# A minibinder for a winged helix-turn-helix regulator

The target is a winged helix-turn-helix transcriptional regulator from Aliidiomarina.

Target sequence: MGVVYLYMCIFGYLNMIEQISGQLKALADPHRVEFLGLLHAKGELCVCEITCALNQPQPKVSRHLGIMRNAGLVTVERRGQWMFYSLNQALPDWVQQLAKDVVEQNSRTFEQASNNLKDMEPIPERCC

Starting minibinder: WPKKIFKIIVKRLVPALYKIMEKKIKEAYKKNPISKEEFEKLLAQLKKDEKELTKEAIKIVEDNDDNDEIVAKLLKAFKKYALKLKKN

Here is the predicted structure of the unmutated complex.
């Protein structure tokens, strides 16, 4: 009775660790954590907007977004000629709370990102 | 990359792991009750393990500089604490 009970709980815990392993590995980079926070704050952005907001080279931004997409952290939607990235709507609560915390605890970074976005052209050209 | 971000991750992730385990234990209790005393002891052990794992995970973050090493050590610690319940 007690042993089976305990094994059921342990297997549930280990299964969750396996599910989060890919997400944790993808979040083990400061730029990808910043992209998580930025997409949380802005909802959706294309690659050139992220490049501009965080002042990062576009090939680097694209590579990181690919890693995040493969880990299930972000999704992409094509609208005409443009590709828009957003946080995966199915993200577990701990990831969503992480994104909120990152923005709140690094407010200068995200204020600068917002200002950089305001300084872009009113309608960004094809950037993705 | 500041160790601050890994500490945020730990402080959100560890409680989430134990919340799911607590939920599964409560569901199992409803279906196949053990004694109330054993049930409450198990919940108390989970709370104790959550605090201990949080401390260990923060120390891993503080003691290591390589992000891949930190992740590997964190996952190893999470699995170790899962097995700790077997030992009582």
């Amino acid at each position: 009775m007690g042993v089976v009970y305990l094994y059921m709980c342990i297997f549930g815990y280990l299964n969750m660790i396996e599910q989060i392993s890919g997400q944790l590995k993808a979040l083990a980079d400061p730029h990808r954590v910043e992209f998580l926070g930025l997409l949380h704050a802005k909802g959706e952005l294309c690659v050139c907007e992220i490049t501009c907001a965080l002042n990062q080279p576009q090939p680097k931004v694209s590579r990181h977004l690919g890693i995040m997409r493969n880990a299930g952290l972000v999704t992409v939607e094509r609208r005409g000629q443009w590709m828009f990235y957003s946080l995966n709507q199915a993200l577990p609560d701990w990831v969503q709370q992480l994104a909120k915390d990152v923005v709140e605890q690094n407010s200068r970074t995200f204020e600068q990102a917002s200002n950089n976005l305001k300084d872009m052209e009113p309608i960004p050209e094809r950037c993705c | 990359w500041p160790k601050k971000i890994f500490k945020i991750i730990v402080k959100r992730l560890v409680p989430a792991l134990y919340k799911i385990m607590e939920k599964k234990i409560k569901e199992a209790y409803k279906k196949n009750p053990i004694s109330k005393e054993e049930f409450e002891k198990l919940l108390a052990q989970l709370k104790k393990d959550e605090k201990e794992l949080t401390k260990e995970a923060i120390k891993i973050v503080e003691d290591n500089d390589d992000n891949d090493e930190i992740v590997a050590k964190l996952l190893k610690a999470f699995k170790k604490y899962a097995l700790k319940l077997k030992k009582n």

All structures and binding outcomes described here are computational predictions, and none comes from an assay.

## The third helix

The first candidate carries Ala82Gly and is classified as neutral for predicted affinity. In the binder's third helix, Ala82 rests against target Tyr13 and Leu14, whereas glycine only grazes target Ile10 and Tyr13. The methyl group appears dispensable in this setting. The starting design remains the template, the best design so far and the basis for the next candidate.

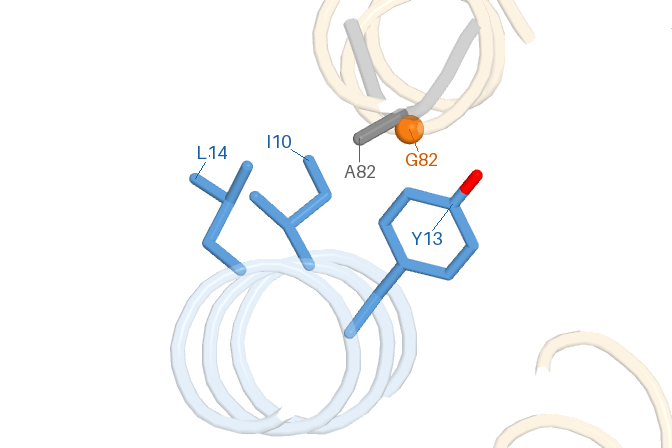
Ala82Gly beside target Ile10, Tyr13 and Leu14, with the old side chain in gray, the new in orange and target residues in blue. The close-ups each come from a single predicted structure, whose polar contacts are dashed; only those that persist from model to model count as bonds in the text.

For Val71Gln, the computed verdict is a large loss. Val71, earlier in the same helix, lies against target Leu24 and Lys25. Glutamine keeps only Lys25, and binder Leu75, Lys79 and Leu85 each lose a partner. A polar amide is probably a poor cover for the target's leucine, and the disturbance seems to spread along the helix.

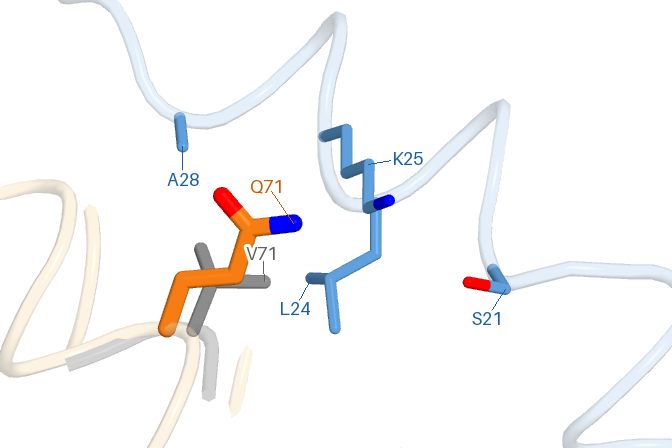
Val71Gln near target Ser21, Leu24, Lys25 and Ala28.

## The first helix and the loop beyond it

Together, Ile8Leu and Pro33Leu are predicted to help binding. In the first helix, Leu8 retains the isoleucine's contacts with target Asp101 and Gln105 but gives up Leu98. In the loop, Pro33 has no lasting partner, while Leu33 meets target Tyr5 as binder Ile34 leaves it. Binder Lys24 also gains a backbone hydrogen bond with Tyr5. Leucine against an aromatic ring is a plausible benefit, but neither mutation is tested alone. This candidate becomes the template.

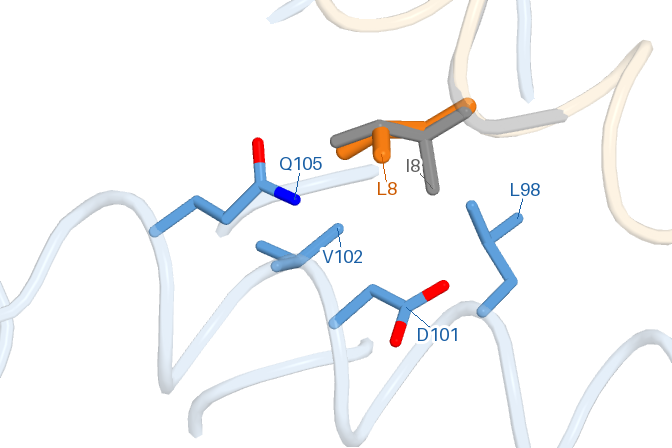
Ile8Leu among target Leu98, Asp101, Val102 and Gln105.

The Lys4Gln variant is expected to bind about as tightly as the template. Lys4, near the start of the first helix, lies along target Gln105 and hydrogen-bonds to its backbone; glutamine merely brushes that residue. The bond seems to be worth little, perhaps because water competes for it. The mutation is not kept.

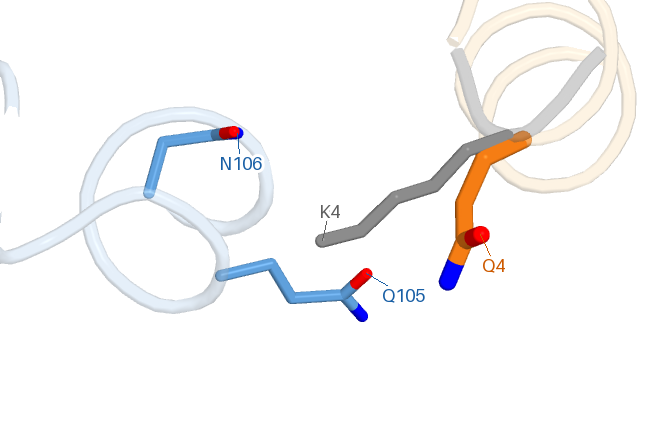
Lys4Gln beside target Gln105 and Asn106.

Built from the same template, the Ile20Tyr variant is the stronger binder in the prediction. Ile20, further along the first helix, reaches only target Met16, but tyrosine spans Gly12, Tyr13 and Met16. Glycine's lack of a side chain leaves room that a flat ring can plausibly fill. Binder Tyr81 also joins in at target Tyr13, although the hydrogen bonds from binder Lys4 and Lys24 lapse. The template now carries Ile8Leu, Pro33Leu and Ile20Tyr.

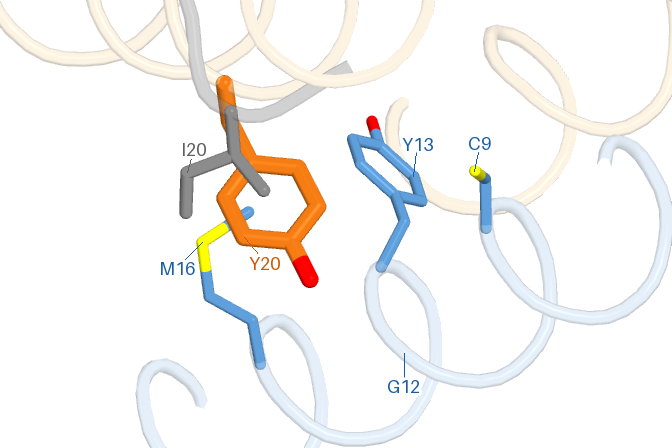
Ile20Tyr with target Cys9, Gly12, Tyr13 and Met16.

Leu13Ile is classified as lowering predicted affinity. Both side chains touch target Ile20 and Trp94 from the first helix, so the immediate partners do not explain the result. Elsewhere, binder Lys79 loses its salt bridge with target Glu18, and binder Tyr81 leaves target Tyr13. Isoleucine branches closer to the backbone and may shift how the binder sits.

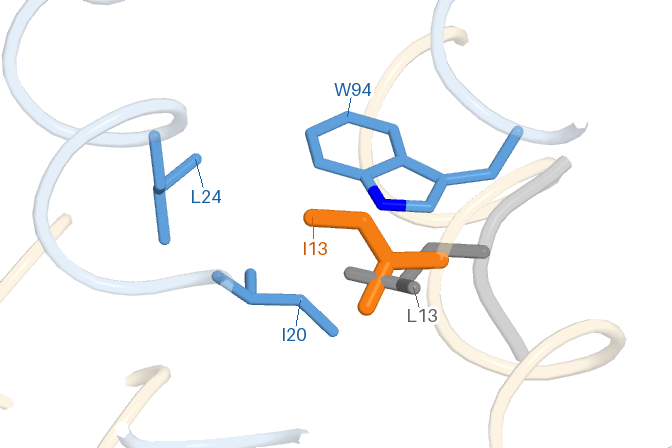
Leu13Ile against target Ile20, Leu24 and Trp94.

## Across the helical bundle

The pair Leu53Asn and Ala82Gly is computed to be a loss. Position 53, in the second helix, has no persistent target contact with either side chain. Gly82 gives up alanine's hold on target Ile10 and scarcely reaches Tyr13, which binder Tyr81 also leaves. Since Ala82Gly was neutral earlier, asparagine may be weakening the binder's own fold, but the template has changed and the blame cannot be assigned.

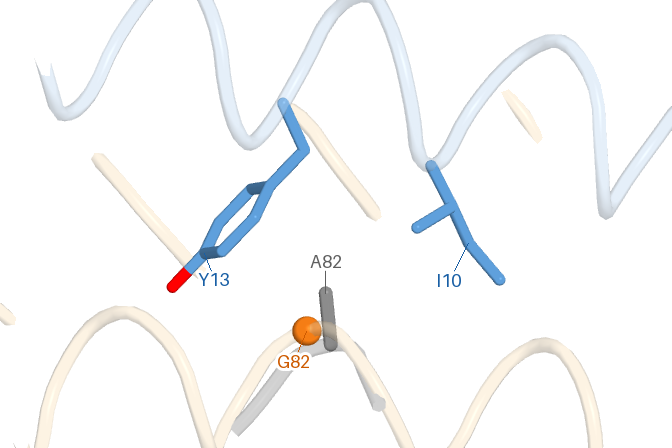
Ala82Gly next to target Ile10 and Tyr13.

Asn67Ser is predicted to be roughly neutral for binding. Asn67, at the start of the third helix, hydrogen-bonds to the backbone of target Ala28, which the shorter serine hardly reaches. New bonds from binder Lys4 and Tyr20 to the backbone of target Gln105 and Gly12, respectively, may compensate. The template stays as it is.

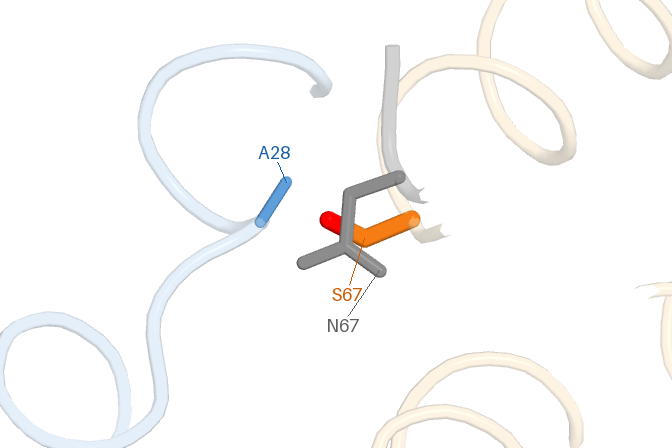
Asn67Ser beside target Ala28.

With Leu17Gln and Phe78Tyr, the modelled complex is far less tight than the template's. Leu17, in the first helix, touches target Tyr13 and Ile17; glutamine stays against Tyr13 and hydrogen-bonds to it but loses Ile17. In the third helix, Tyr78 meets target Ile17 but lacks the backbone hydrogen bond that Phe78 makes with Tyr13. The salt bridge to target Glu18 also disappears. Both mutations bring polar groups to a hydrophobic patch, a likely cost that cannot be divided between them.

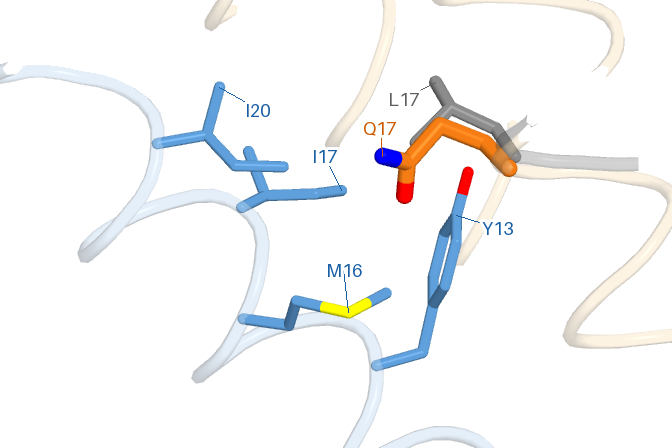
Leu17Gln among target Tyr13, Met16, Ile17 and Ile20.

The Phe6Leu variant, made from the template, is the weaker binder by prediction. Either residue rests on target Ala28 from the first helix, and the only contact lost is a distant one, between binder Ala82 and target Ile10. The contacts say little here, though the broader ring may cover the alanine better.

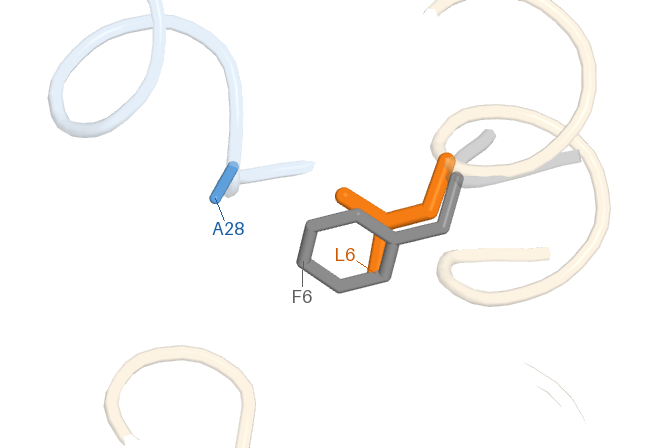
Phe6Leu against target Ala28.

Ile25Val with Asn67Ser is classified as reducing computed affinity. Position 25, in the first helix, has no regular target partner before or after, and Ser67 again forfeits the bond to target Ala28. Binder Phe78 and Tyr81 both lose their links with target Tyr13. Asn67Ser alone is neutral on this template, which points to Ile25Val or the combination, possibly through looser packing within the binder.

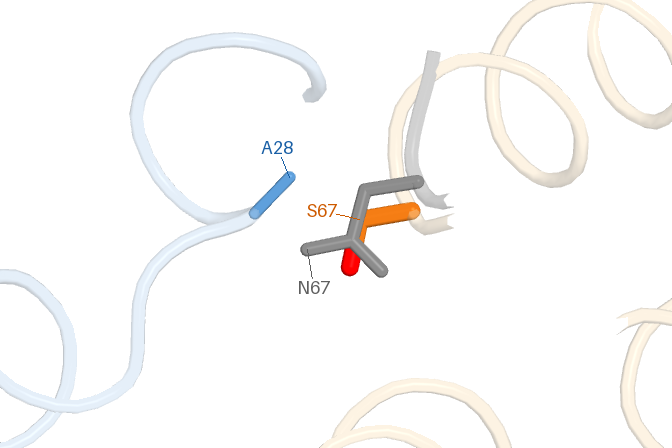
Asn67Ser near target Ala28.

## Around the target's Tyr13 and Ile17

For Tyr20Glu, the predicted verdict is a loss. Glutamate keeps target Met16 but leaves Gly12 and Tyr13, and binder Tyr81 also loses Tyr13. Like the original isoleucine, it reaches less of the surface than tyrosine does, and it brings a charge to an uncharged patch. Both comparisons suggest that the ring's breadth matters.

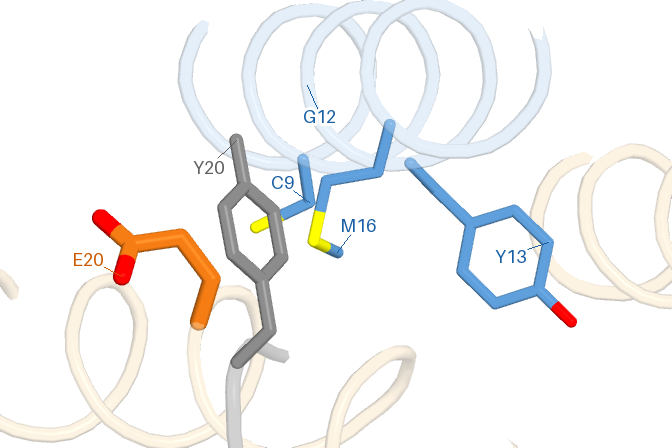
Tyr20Glu with target Cys9, Gly12, Tyr13 and Met16.

Lys79Thr and Lys86Phe together are expected to hurt binding. Lys79, in the third helix, lays its chain along target Leu14 and Ile17 and forms a salt bridge with Glu18. Threonine loses the bridge and only skims the other two. Just past that helix, Phe86 keeps target Ile10 but loses the lysine's contact with Tyr7. Lysine offers both a hydrocarbon stem and a charged tip, which may suit these sites, though either mutation could be responsible.

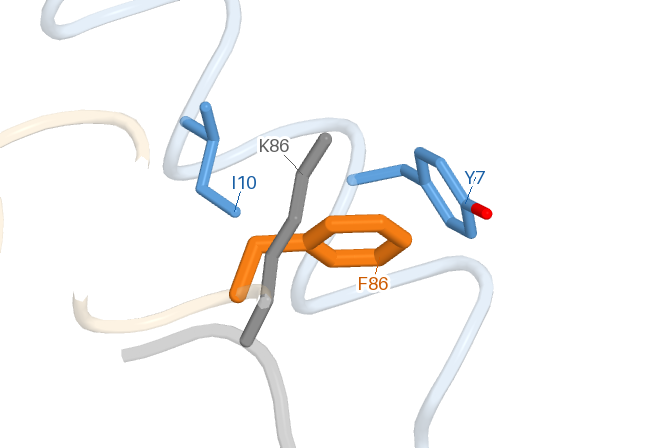
Lys86Phe beside target Tyr7 and Ile10.

The variant bearing Leu46Ala and Glu50His is modelled to bind less tightly than the template. Neither original residue, both in the second helix, consistently touches the target, nor does Ala46. His50 reaches target Tyr13 and hydrogen-bonds to it, while binder Phe78 loses its bond to that tyrosine and Tyr81 withdraws. Histidine may displace better interactions, or alanine may leave a gap inside the binder.

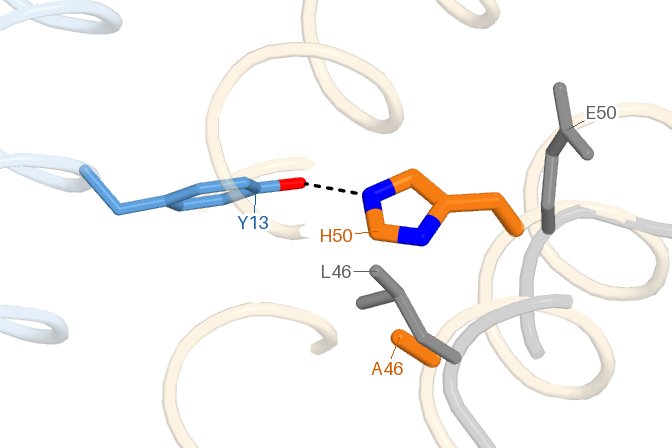
Glu50His and Leu46Ala, shown with target Tyr13.

Derived from the template, the Leu75Trp variant is predicted to be much the weaker binder. Leu75 sits against target Ser21 and Leu24 from the middle of the third helix. Tryptophan keeps Ser21 but abandons Leu24 for Ile17 and Glu18, and binder Lys79 loses both of those partners, including its salt bridge. The bulky indole apparently takes its neighbor's place while vacating its own.

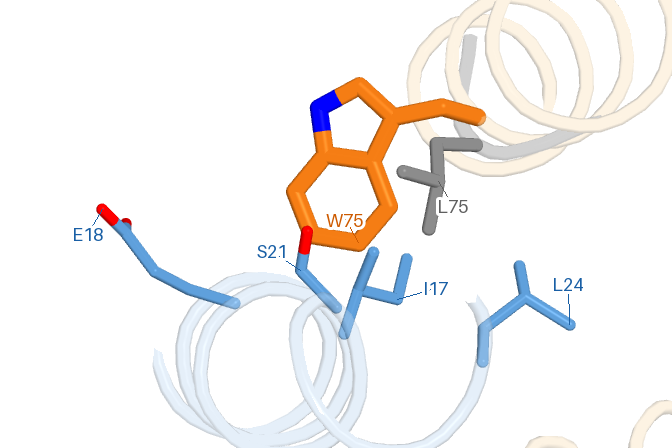
Leu75Trp among target Ile17, Glu18, Ser21 and Leu24.

Leu13Ile combined with Met21Ile is classified as affinity-reducing in the model. These first-helix positions keep their partners: target Ile20 and Trp94 for position 13, and target Tyr13 for position 21. The local contacts therefore offer no explanation. Leu13Ile is unfavorable alone and may be enough to account for the result; Met21Ile does not rescue it.

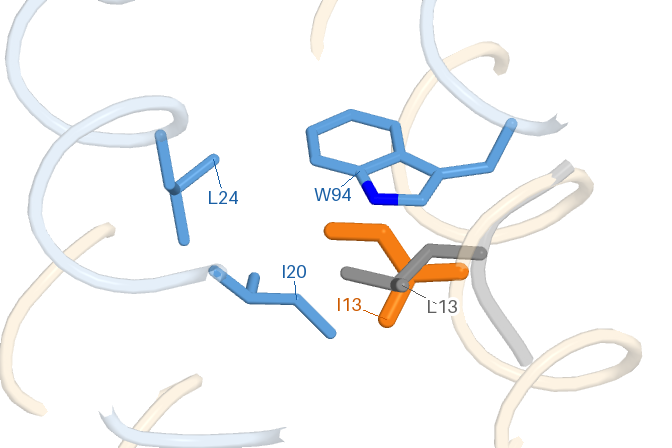
Leu13Ile near target Ile20, Leu24 and Trp94.

For Leu17Ile with Lys31Val, the computed verdict is a loss. Isoleucine adds target Met16 and Ile20 to the leucine's partners, Tyr13 and Ile17. At the end of the first helix, Val31 drops the lysine's faint contact with target Tyr5. Meanwhile, binder Tyr20 and Tyr81 both leave target Tyr13. Wider contact at one position may come at the expense of others, but the two mutations are not separated.

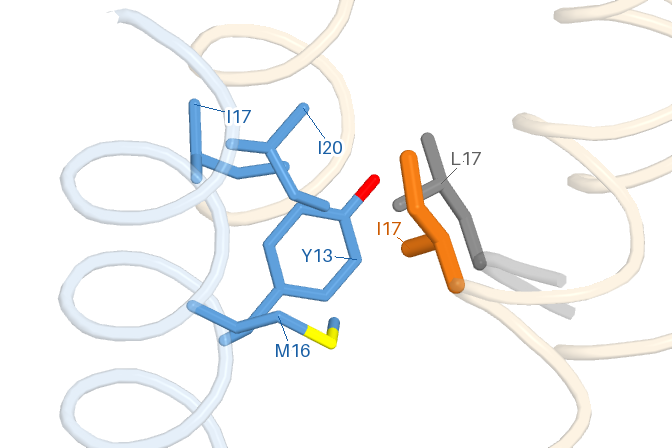
Leu17Ile among target Tyr13, Met16, Ile17 and Ile20.

## What the target asks of a binder

The best design overall carries Ile8Leu, Pro33Leu and Ile20Tyr. It is predicted to bind far better than the starting design, and its interface is modelled with confidence.

Final minibinder: WPKKIFKLIVKRLVPALYKYMEKKIKEAYKKNLISKEEFEKLLAQLKKDEKELTKEAIKIVEDNDDNDEIVAKLLKAFKKYALKLKKN

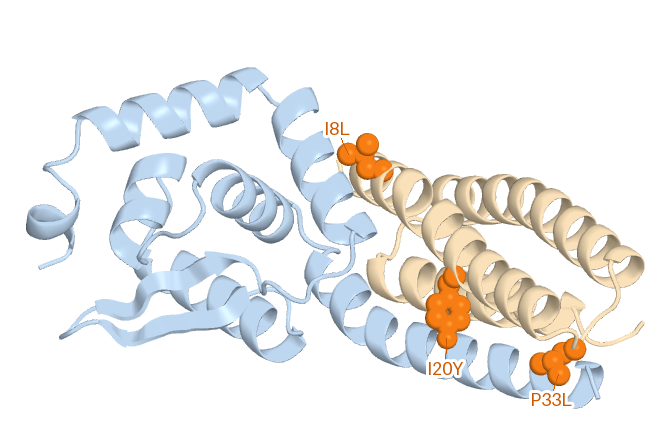
The final complex, with the target in pale blue, the binder in pale orange and side chains that differ from the start as orange spheres.

The predictions favor a largely hydrophobic interface carried by the binder's first and third helices. Target Tyr13 is its hub, met by binder Leu17, Tyr20, Met21, Phe78, Tyr81 and Ala82. Position 20 does best with a broad aromatic ring over target Gly12, Tyr13 and Met16. Many of the weaker candidates lose the contact between binder Tyr81 and target Tyr13, although that need not be the cause.

Elsewhere, the predictions favor compact nonpolar side chains, Val71 and Leu75, against target Leu24. They prefer leucine to isoleucine at position 13, facing target Ile20 and Trp94, and phenylalanine to leucine at position 6, over target Ala28. The leucines at positions 8 and 33 are supported only as a pair. Binder Lys79 and Arg12 supply salt bridges to target Glu18 and Asp101, though neither is tested alone. The hydrogen bonds from binder Lys4 and Asn67 appear individually expendable.

The predictions argue against a polar residue at position 71, an acidic one at 20 and a bulky one at 75. They also suggest caution in adding polar groups at 17 and 78 together, or in replacing hydrophobic residues that may support the binder's fold. Above all, they favor judging a new contact by what it costs the neighboring residues.